# Reading a minibinder interface on a BadM/Rrf2 regulator

The target is a bacterial transcriptional regulator of the BadM/Rrf2 family: MKVLTKNTDYAIRALLALAAEKGSYLSAKAIASGQDIPYQFLRRLLQEMIRHNLIVSKEGARGGFMLEKDPDAITVTQLIEIFQGKVQVSECMFRKQICGNRSRCVLRHEIMRIEQVVQSEFEKVTIGKLLRDLEAANRK

The starting minibinder has 64 residues: GDEEKRRLFHEHMNRYVLWAEKRGMTLQDVDRIAATSGVDAAPTMDEAELERLFARMREEWLSQ

Structure prediction before any mutation:
Amino acid sequence: MKVLTKNTDYAIRALLALAAEKGSYLSAKAIASGQDIPYQFLRRLLQEMIRHNLIVSKEGARGGFMLEKDPDAITVTQLIEIFQGKVQVSECMFRKQICGNRSRCVLRHEIMRIEQVVQSEFEKVTIGKLLRDLEAANRK
Amino acid sequence: GDEEKRRLFHEHMNRYVLWAEKRGMTLQDVDRIAATSGVDAAPTMDEAELERLFARMREEWLSQ
């Protein structure tokens, strides 16, 4: 069972780096190096973040990327939906099967309920909260 | 989880992303294949393991 994919994992790391540098532009190279993200993967993620109005870009020698949206308004659930799709406990979407058995439909209903609980919990986790947790851990 | 293994993982992943881009794969396509191929373990893999992993990832796309 996999809740967070590489898209979401790397997106969270990149957004934390940007949130930590309030009001400053960071280059893709600096983000990749500082967060241990493969550069080409990060480059494509940053393009998606611009499309969803999470960050802005600036060209030139002092350019790069800067957080646009309030970090406390960016939830992990939103990032999952943007970068990997809806929260899933099973891989049912990769199988084109119709549920023709009522017993399997009952199980599927419970799996869907559990997925909503996971989504609800991730709504409580924001980039701002994660940044504060990271800063607290680093004070030691 | 050595620096060398992480460097090798980055090289292989960067190569795969560029390969994927040339084939019109979306980032979601890359993510889907990576998630089902065991890429989470890749930063701890040696070079032979990485070669096999990314060969499987390429083959998974080409077989669709």
């Amino acid at each position: 069972m996999k809740v967070l994919t590489k898209n979401t994992d790397y997106a969270i790391r990149a957004l934390l780096a940007l949130a930590a540098e309030k009001g400053s532009y960071l280059s893709a190279k600096a983000i990749a190096s500082g967060q241990d993200i493969p550069y080409q993967f990060l480059r494509r993620l940053l393009q998606e973040m611009i499309r969803h109005n999470l960050i802005v870009s600036k060209e030139g020698a002092r350019g790069g990327f800067m957080l646009e949206k309030d970090p406390d308004a960016i939830t992990v659930t939103q990032l999952i939906e943007i970068f990997q799709g809806k929260v899933q406990v099973s891989e049912c979407m990769f199988r084109k099967q119709i549920c023709g058995n009522r017993s399997r439909c009952v199980l599927r209903h419970e799996i869907m309920r559990i997925e909503q609980v996971v989504q609800s919990e991730f709504e409580k986790v924001t980039i701002g909260k994660l940044l504060r947790d990271l800063e607290a851990a680093n004070r030691k | 989880g050595d620096e060398e293994k992480r460097r090798l993982f980055h090289e292989h992943m960067n190569r795969y992303v560029l390969w994927a881009e040339k084939r019109g794969m979306t980032l979601q396509d890359v993510d889907r294949i990576a998630a089902t191929s065991g890429v989470d373990a890749a930063p701890t893999m040696d070079e032979a393991e990485l070669e096999r992993l990314f060969a499987r990832m390429r083959e998974e796309w080409l077989s669709q």

Binder helix 1 lies along the target from Asp36 to Arg43, covering the nonpolar rings of Pro38 and Phe41. Helix 2 reaches target Arg44 and Leu45, as well as Lys2, Thr5, Lys6 and Asn7 near the target's N-terminus.

All structures and binding outcomes here come from computation, not experiment. Each mutant is compared with the reference, the best design so far, and every edit is to the binder.

## 1. Gln28Trp

Gln28Trp leaves predicted binding about the same. The helix 2 glutamine only grazes target Asn7, Ile82 and Phe83, while tryptophan rests against Glu48 and hydrogen-bonds to the Ile82 backbone. The added contacts bring no net gain, and the edit is dropped.

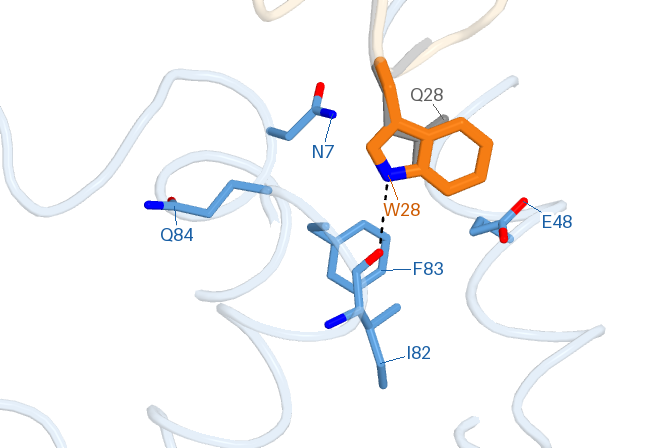
Gln28Trp, old side chain gray and new orange, with target Asn7, Glu48, Ile82 and Phe83 in blue. Dashes in these pictures mark polar contacts in a single prediction; some don't hold up in repeat predictions, and the text doesn't count them.

## 2. Arg56Glu

Arg56Glu is predicted to improve binding and enters the reference. Neither side chain at this helix 4 position keeps contact with the target. Binder Val17 gains packing against target Arg44, but it does so in mutant 1 too, so contacts do not explain the result.

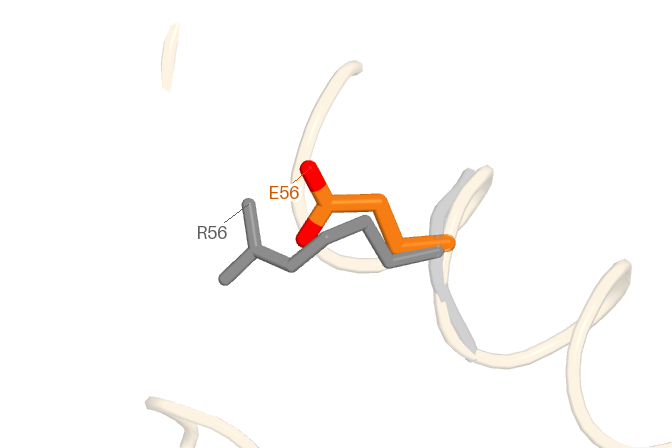
Arg56Glu, with no target residue close enough to draw.

## 3. His10Lys, Ala34Asp, Ala35Asp

With His10Lys, Ala34Asp and Ala35Asp, predicted binding is much weaker, and no reliable pose emerges. In the reference, His10 hydrogen-bonds to target Asp36 and lies against Ile37 and Pro38, while both alanines skim the target's N-terminal segment. Losing the histidine's fit may matter, but no edit is isolated.

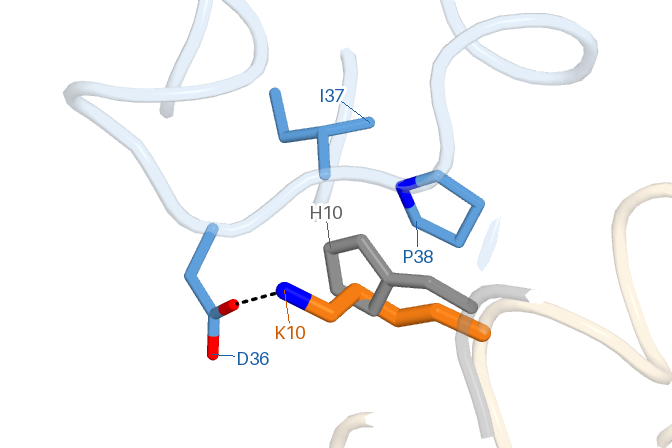
His10Lys beside target Asp36, Ile37 and Pro38.

## 4. Val39Ala

Val39Ala is computed to be strongly unfavorable. The helix 3 valine leans on target Lys6, and the mutant cannot be placed with confidence. The branched side chain may support that contact or the binder's own fold.

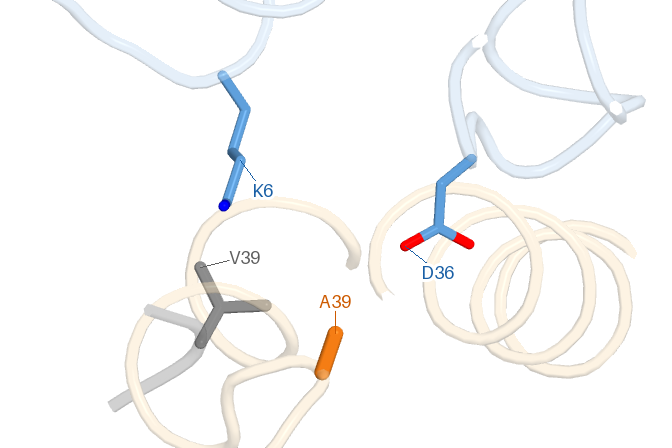
Val39Ala laid onto the reference pose, near target Lys6 and Asp36.

## 5. His10Met, Asn14Asp, Leu27Gln

His10Met, Asn14Asp and Leu27Gln make a poorer predicted binder, which docks differently. Position 10 moves from target Asp36, Ile37 and Pro38 to Arg44, Leu45 and Glu48, roughly trading places with position 27. Position 14 gives up the backbone of target Tyr39 and Gln40 for a salt bridge with Lys2. Together, the original residues seem to set the orientation.

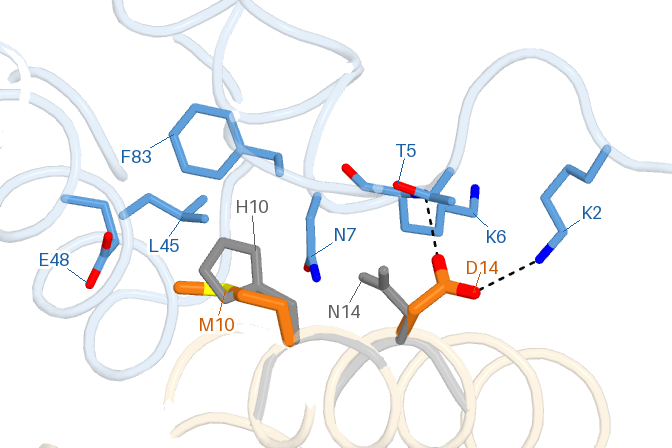
His10Met and Asn14Asp near target Lys2, Thr5, Leu45 and Glu48, with the old binder laid onto the new pose.

## 6. Phe9Val, Leu18Val, Asp31Glu

Phe9Val, Leu18Val and Asp31Glu are expected to reduce affinity sharply, and the pose is uncertain. The valines shorten side chains that cover target Pro38 and Gln40. Glutamate lengthens one that hydrogen-bonds to target Thr5 and Asn7, and may overshoot these partners.

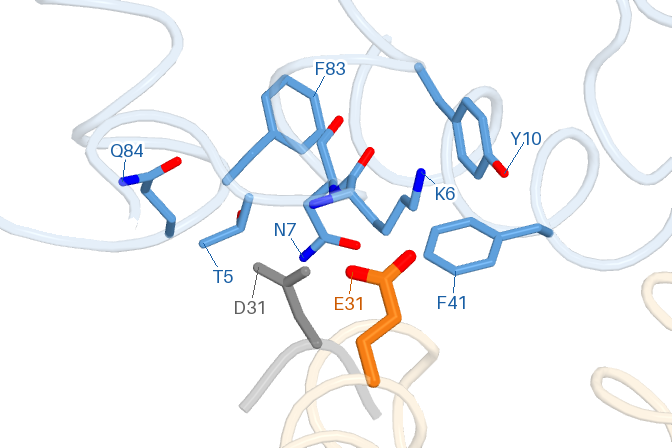
Asp31Glu laid onto the reference pose, near target Thr5, Lys6 and Asn7.

## 7. Ala34Met

Ala34Met is predicted to impair binding greatly. The helix 2 alanine hardly reaches target Lys2, whereas methionine meets Phe41. Elsewhere, binder Phe9 and Leu27 lose their packing against target Pro38 and Asn7, and binder Asp40 loses its salt bridge to target Lys2. The extra bulk may unsettle the wider interface.

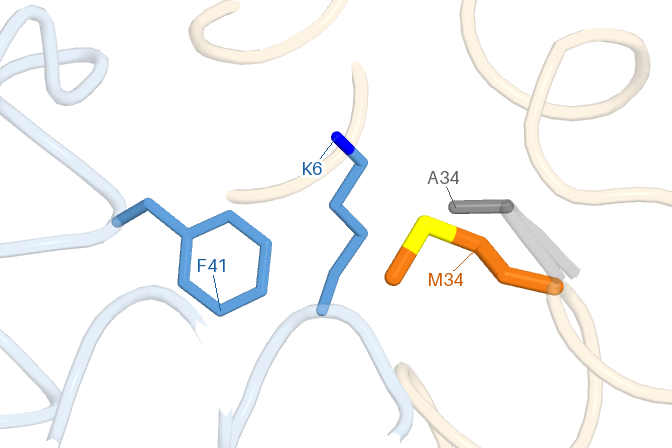
Ala34Met beside target Lys6 and Phe41.

## 8. Leu18Phe, Glu21Ala, Leu27Trp

Leu18Phe, Glu21Ala and Leu27Trp give a far poorer predicted binder with no dependable pose. Alanine cannot keep the Glu21 salt bridge to target Arg43, and tryptophan may be too large for the space Leu27 fills beside target Arg44 and Leu45. The effects cannot be separated.

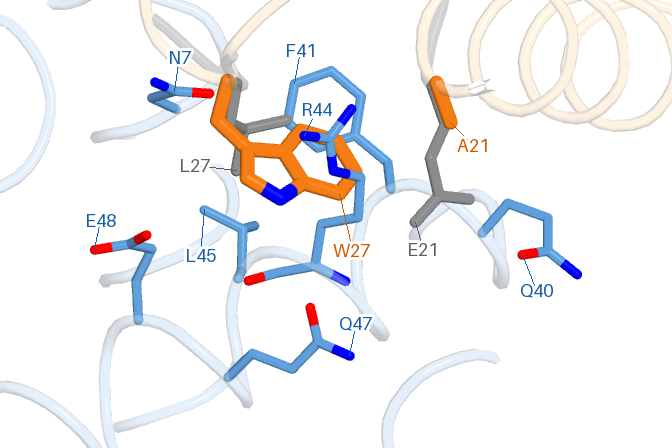
Leu27Trp and Glu21Ala laid onto the reference pose, near target Phe41, Arg44 and Leu45.

## 9. Lys22Glu, Ala34Met, Ala35Asp

Lys22Glu, Ala34Met and Ala35Asp are expected to enhance affinity, and all three are carried forward. Where the alanines made only glancing contact, Met34 lies against target Lys6 and Phe41, and Asp35 forms a salt bridge with target Lys2. Position 22 has no lasting contact before or after. Binder Glu21, Leu27 and Gln28 also gain packing against target Arg44, Glu48 and Gln84, respectively.

Ala34Met alone is unfavorable, so its companions matter, perhaps because their negative charge suits a site rich in lysine and arginine.

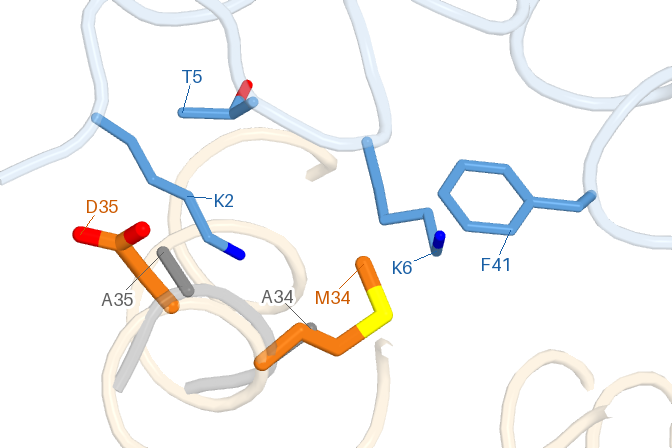
Ala34Met and Ala35Asp with target Lys2, Thr5, Lys6 and Phe41.

## 10. Glu51Asp

Glu51Asp is computed to be roughly neutral and is not kept. This helix 4 position retains its charge and makes no persistent target contact in either form.

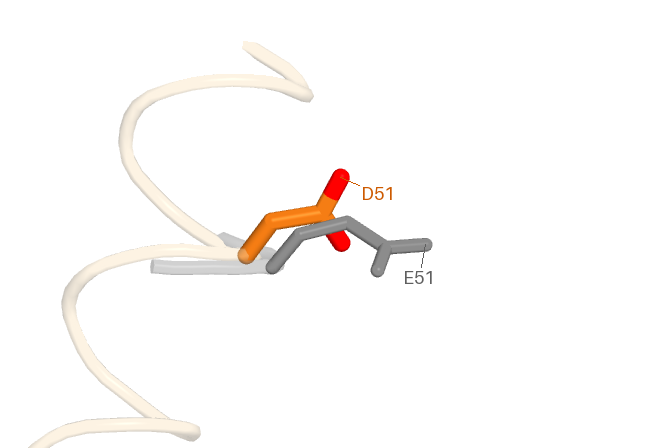
Glu51Asp, with no target residue near enough to show.

## 11. Val17Gln, Met34Ala, Val39Leu

Predicted binding is far weaker with Val17Gln, Met34Ala and Val39Leu, and the docking is unresolved. Val17 and Met34 both cover target Phe41 in the reference, so making one polar and the other small may expose that ring. The larger residue at position 39 could also contribute.

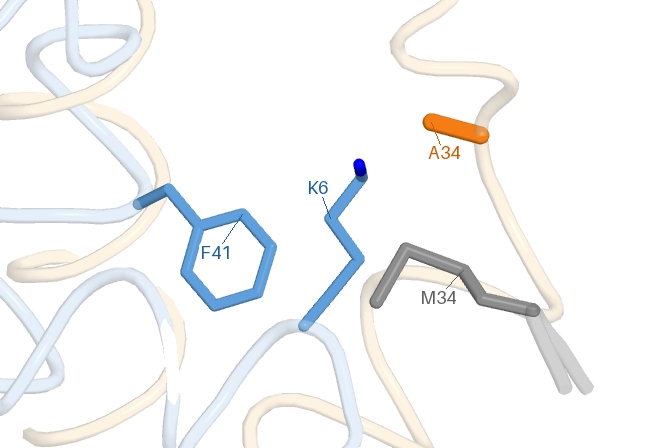
Met34Ala laid onto the reference pose, near target Lys6 and Phe41.

## 12. Glu21Asp, Met25Tyr, Asp31Gln

Glu21Asp, Met25Tyr and Asp31Gln are computed to be highly unfavorable. The shorter Asp21 pairs with target Arg44 instead of Arg43, and Tyr25 adds a hydrogen bond to Arg44. Gln31 keeps a bond to target Thr5 but leaves Asn7 for Gln84. Binder Val17 and Leu27 also lose their packing against target Arg44, and the new bonds apparently do not compensate.

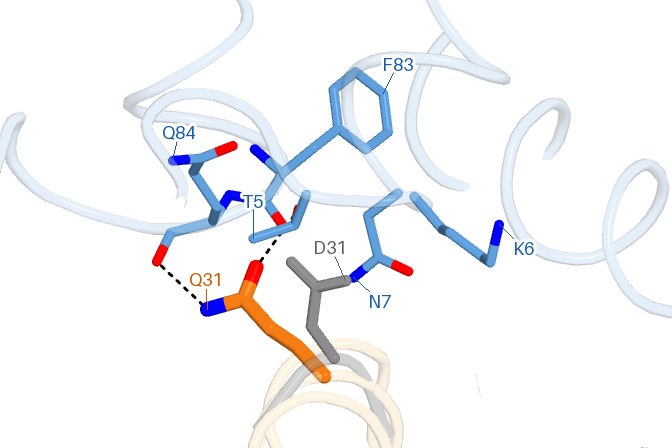
Asp31Gln with target Thr5, Asn7 and Gln84.

## 13. Asn14Asp, Leu18Glu, Gln28Glu

Asn14Asp, Leu18Glu and Gln28Glu are predicted to impair binding severely. Asp14 keeps the bonds to the target backbone but loses Pro38, Glu18 adds a hydrogen bond to target Gln40, and Glu28 loosens from target Gln84. Partly burying acids without salt bridges may be the cost, which suggests that negative charge needs careful placement.

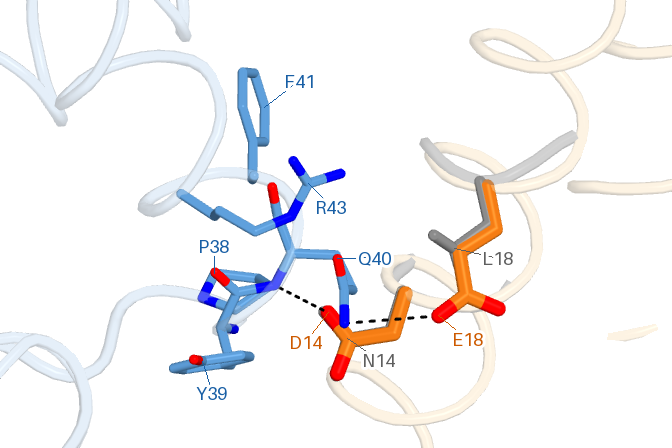
Asn14Asp and Leu18Glu with target Pro38, Tyr39 and Gln40.

## 14. Met34Leu

Met34Leu makes little difference to expected affinity, so methionine stays. Leucine touches the same target residues, Lys6 and Phe41, suggesting that either nonpolar side chain serves in this background.

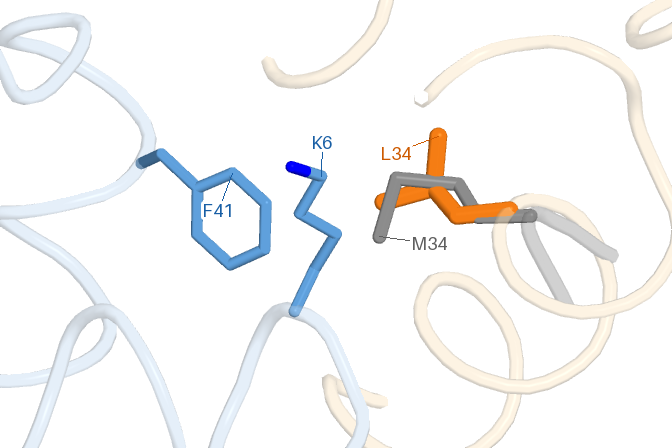
Met34Leu beside target Lys6 and Phe41.

## 15. Asp31Asn

Asp31Asn weakens predicted binding. The amide still hydrogen-bonds to target Thr5 but loses the bonds to the side chain and backbone of Asn7. Since size hardly changes, the carboxylate's charge and two acceptor oxygens probably make the difference.

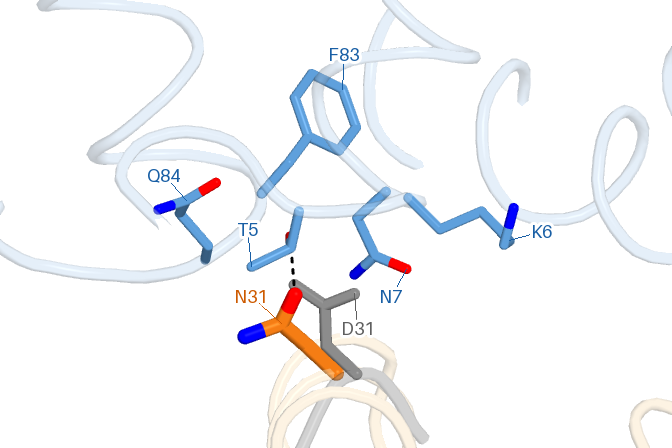
Asp31Asn with target Thr5, Asn7 and Gln84.

## 16. Asn14Met, Leu27Ile, Gln28Asp

Asn14Met, Leu27Ile and Gln28Asp yield a much poorer predicted binder that lacks a trustworthy pose. Methionine cannot reproduce the bonds from Asn14 to the target backbone, and isoleucine may fit less well against target Arg44, Leu45, Glu48 and Phe83. The share of each edit is unknown.

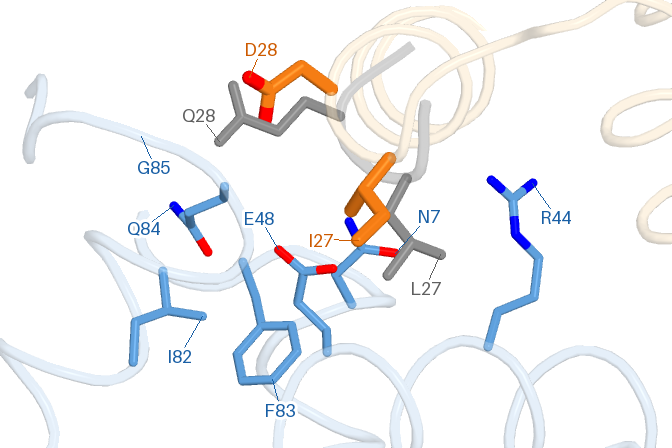
Leu27Ile and Gln28Asp laid onto the reference pose, near target Arg44, Glu48, Phe83 and Gln84.

## 17. Val17Gln

Val17Gln is expected to reduce affinity. Glutamine keeps valine's contacts with target Gln40, Phe41 and Arg44 and adds a hydrogen bond to Arg44, but binder Phe9 and Gln28 lose their packing against target Pro38 and Gln84. A polar amide may be ill suited beside the aromatic ring.

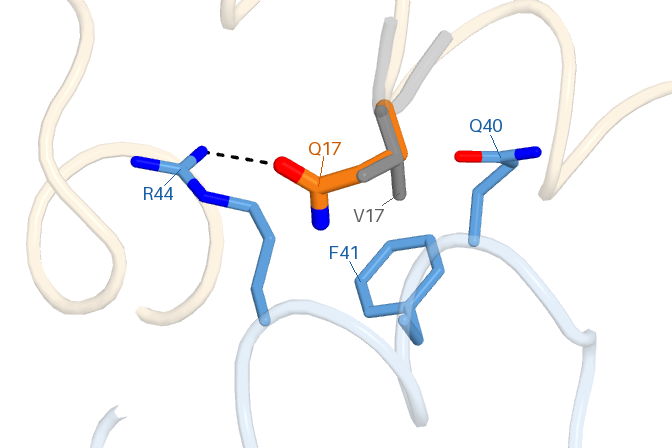
Val17Gln with target Gln40, Phe41 and Arg44.

## 18. Asn14Ile

Asn14Ile is computed to be very unfavorable, leaving no well-defined pose. Isoleucine's side chain cannot hydrogen-bond to the backbone of target Tyr39 and Gln40, which supports reading Asn14 as a polar anchor for helix 1.

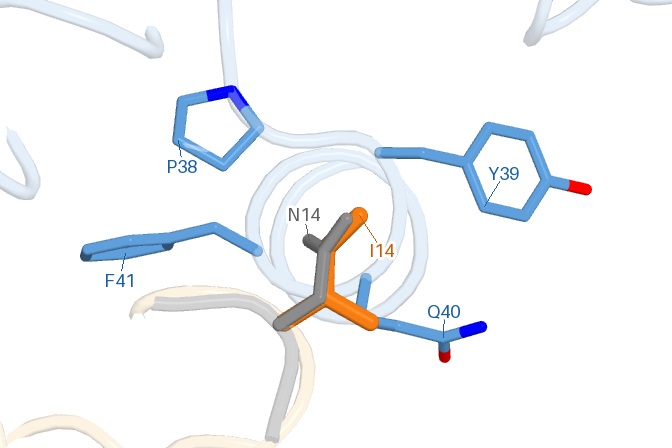
Asn14Ile laid onto the reference pose, near target Pro38, Tyr39 and Gln40.

## 19. Val17Met

Val17Met gives stronger predicted binding and is kept. Methionine lies against target Gln40 and Phe41 but gives up valine's contact with Arg44, so the contacts alone do not explain the gain. A flexible nonpolar chain may fit the ring better than either valine or glutamine.

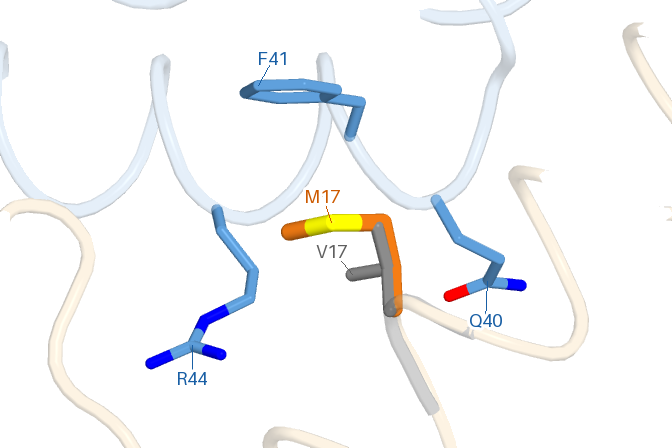
Val17Met with target Gln40, Phe41 and Arg44.

## What this target wants from a binder

The best design is mutant 19: GDEEKRRLFHEHMNRYMLWAEERGMTLQDVDRIMDTSGVDAAPTMDEAELERLFAEMREEWLSQ

It carries Val17Met, Lys22Glu, Ala34Met, Ala35Asp and Arg56Glu, and its predicted binding is far stronger than that of the starting design.

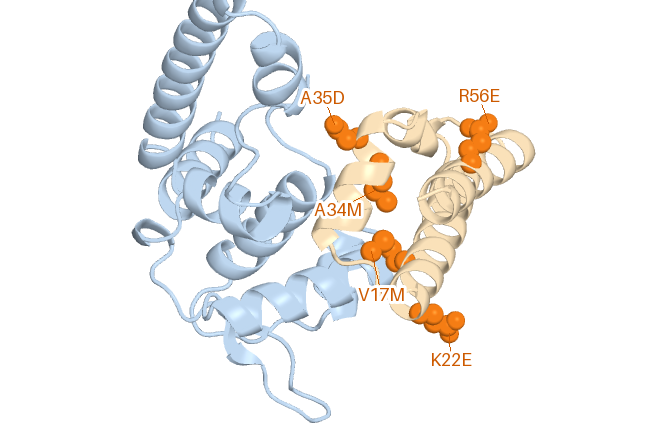
The final complex, target pale blue and binder pale orange, with side chains that differ from the start as orange spheres.

The predictions favor two short polar anchors: Asn14 for the backbone of target Tyr39 and Gln40, and Asp31 for target Thr5 and Asn7. They also favor nonpolar cover for target Phe41, with methionine at binder position 17 and methionine or leucine at 34, the latter position gaining only alongside Glu22 and Asp35. His10 beside target Asp36, Glu21 paired with target Arg43, and Leu27 against target Arg44 and Leu45 look worth keeping, though they are edited only in combinations.

Added negative charge is favored away from the interface at binder position 56, and possibly 22. Asp35 is less certain, since in the final model it has lost its salt bridge and sits near the like-charged target Glu91.

The predictions argue against a nonpolar residue at binder position 14, a neutral amide at 31, glutamine at 17, alanine at 39, and acids at 14, 18 and 28 together. A new contact is worth judging by what it displaces elsewhere.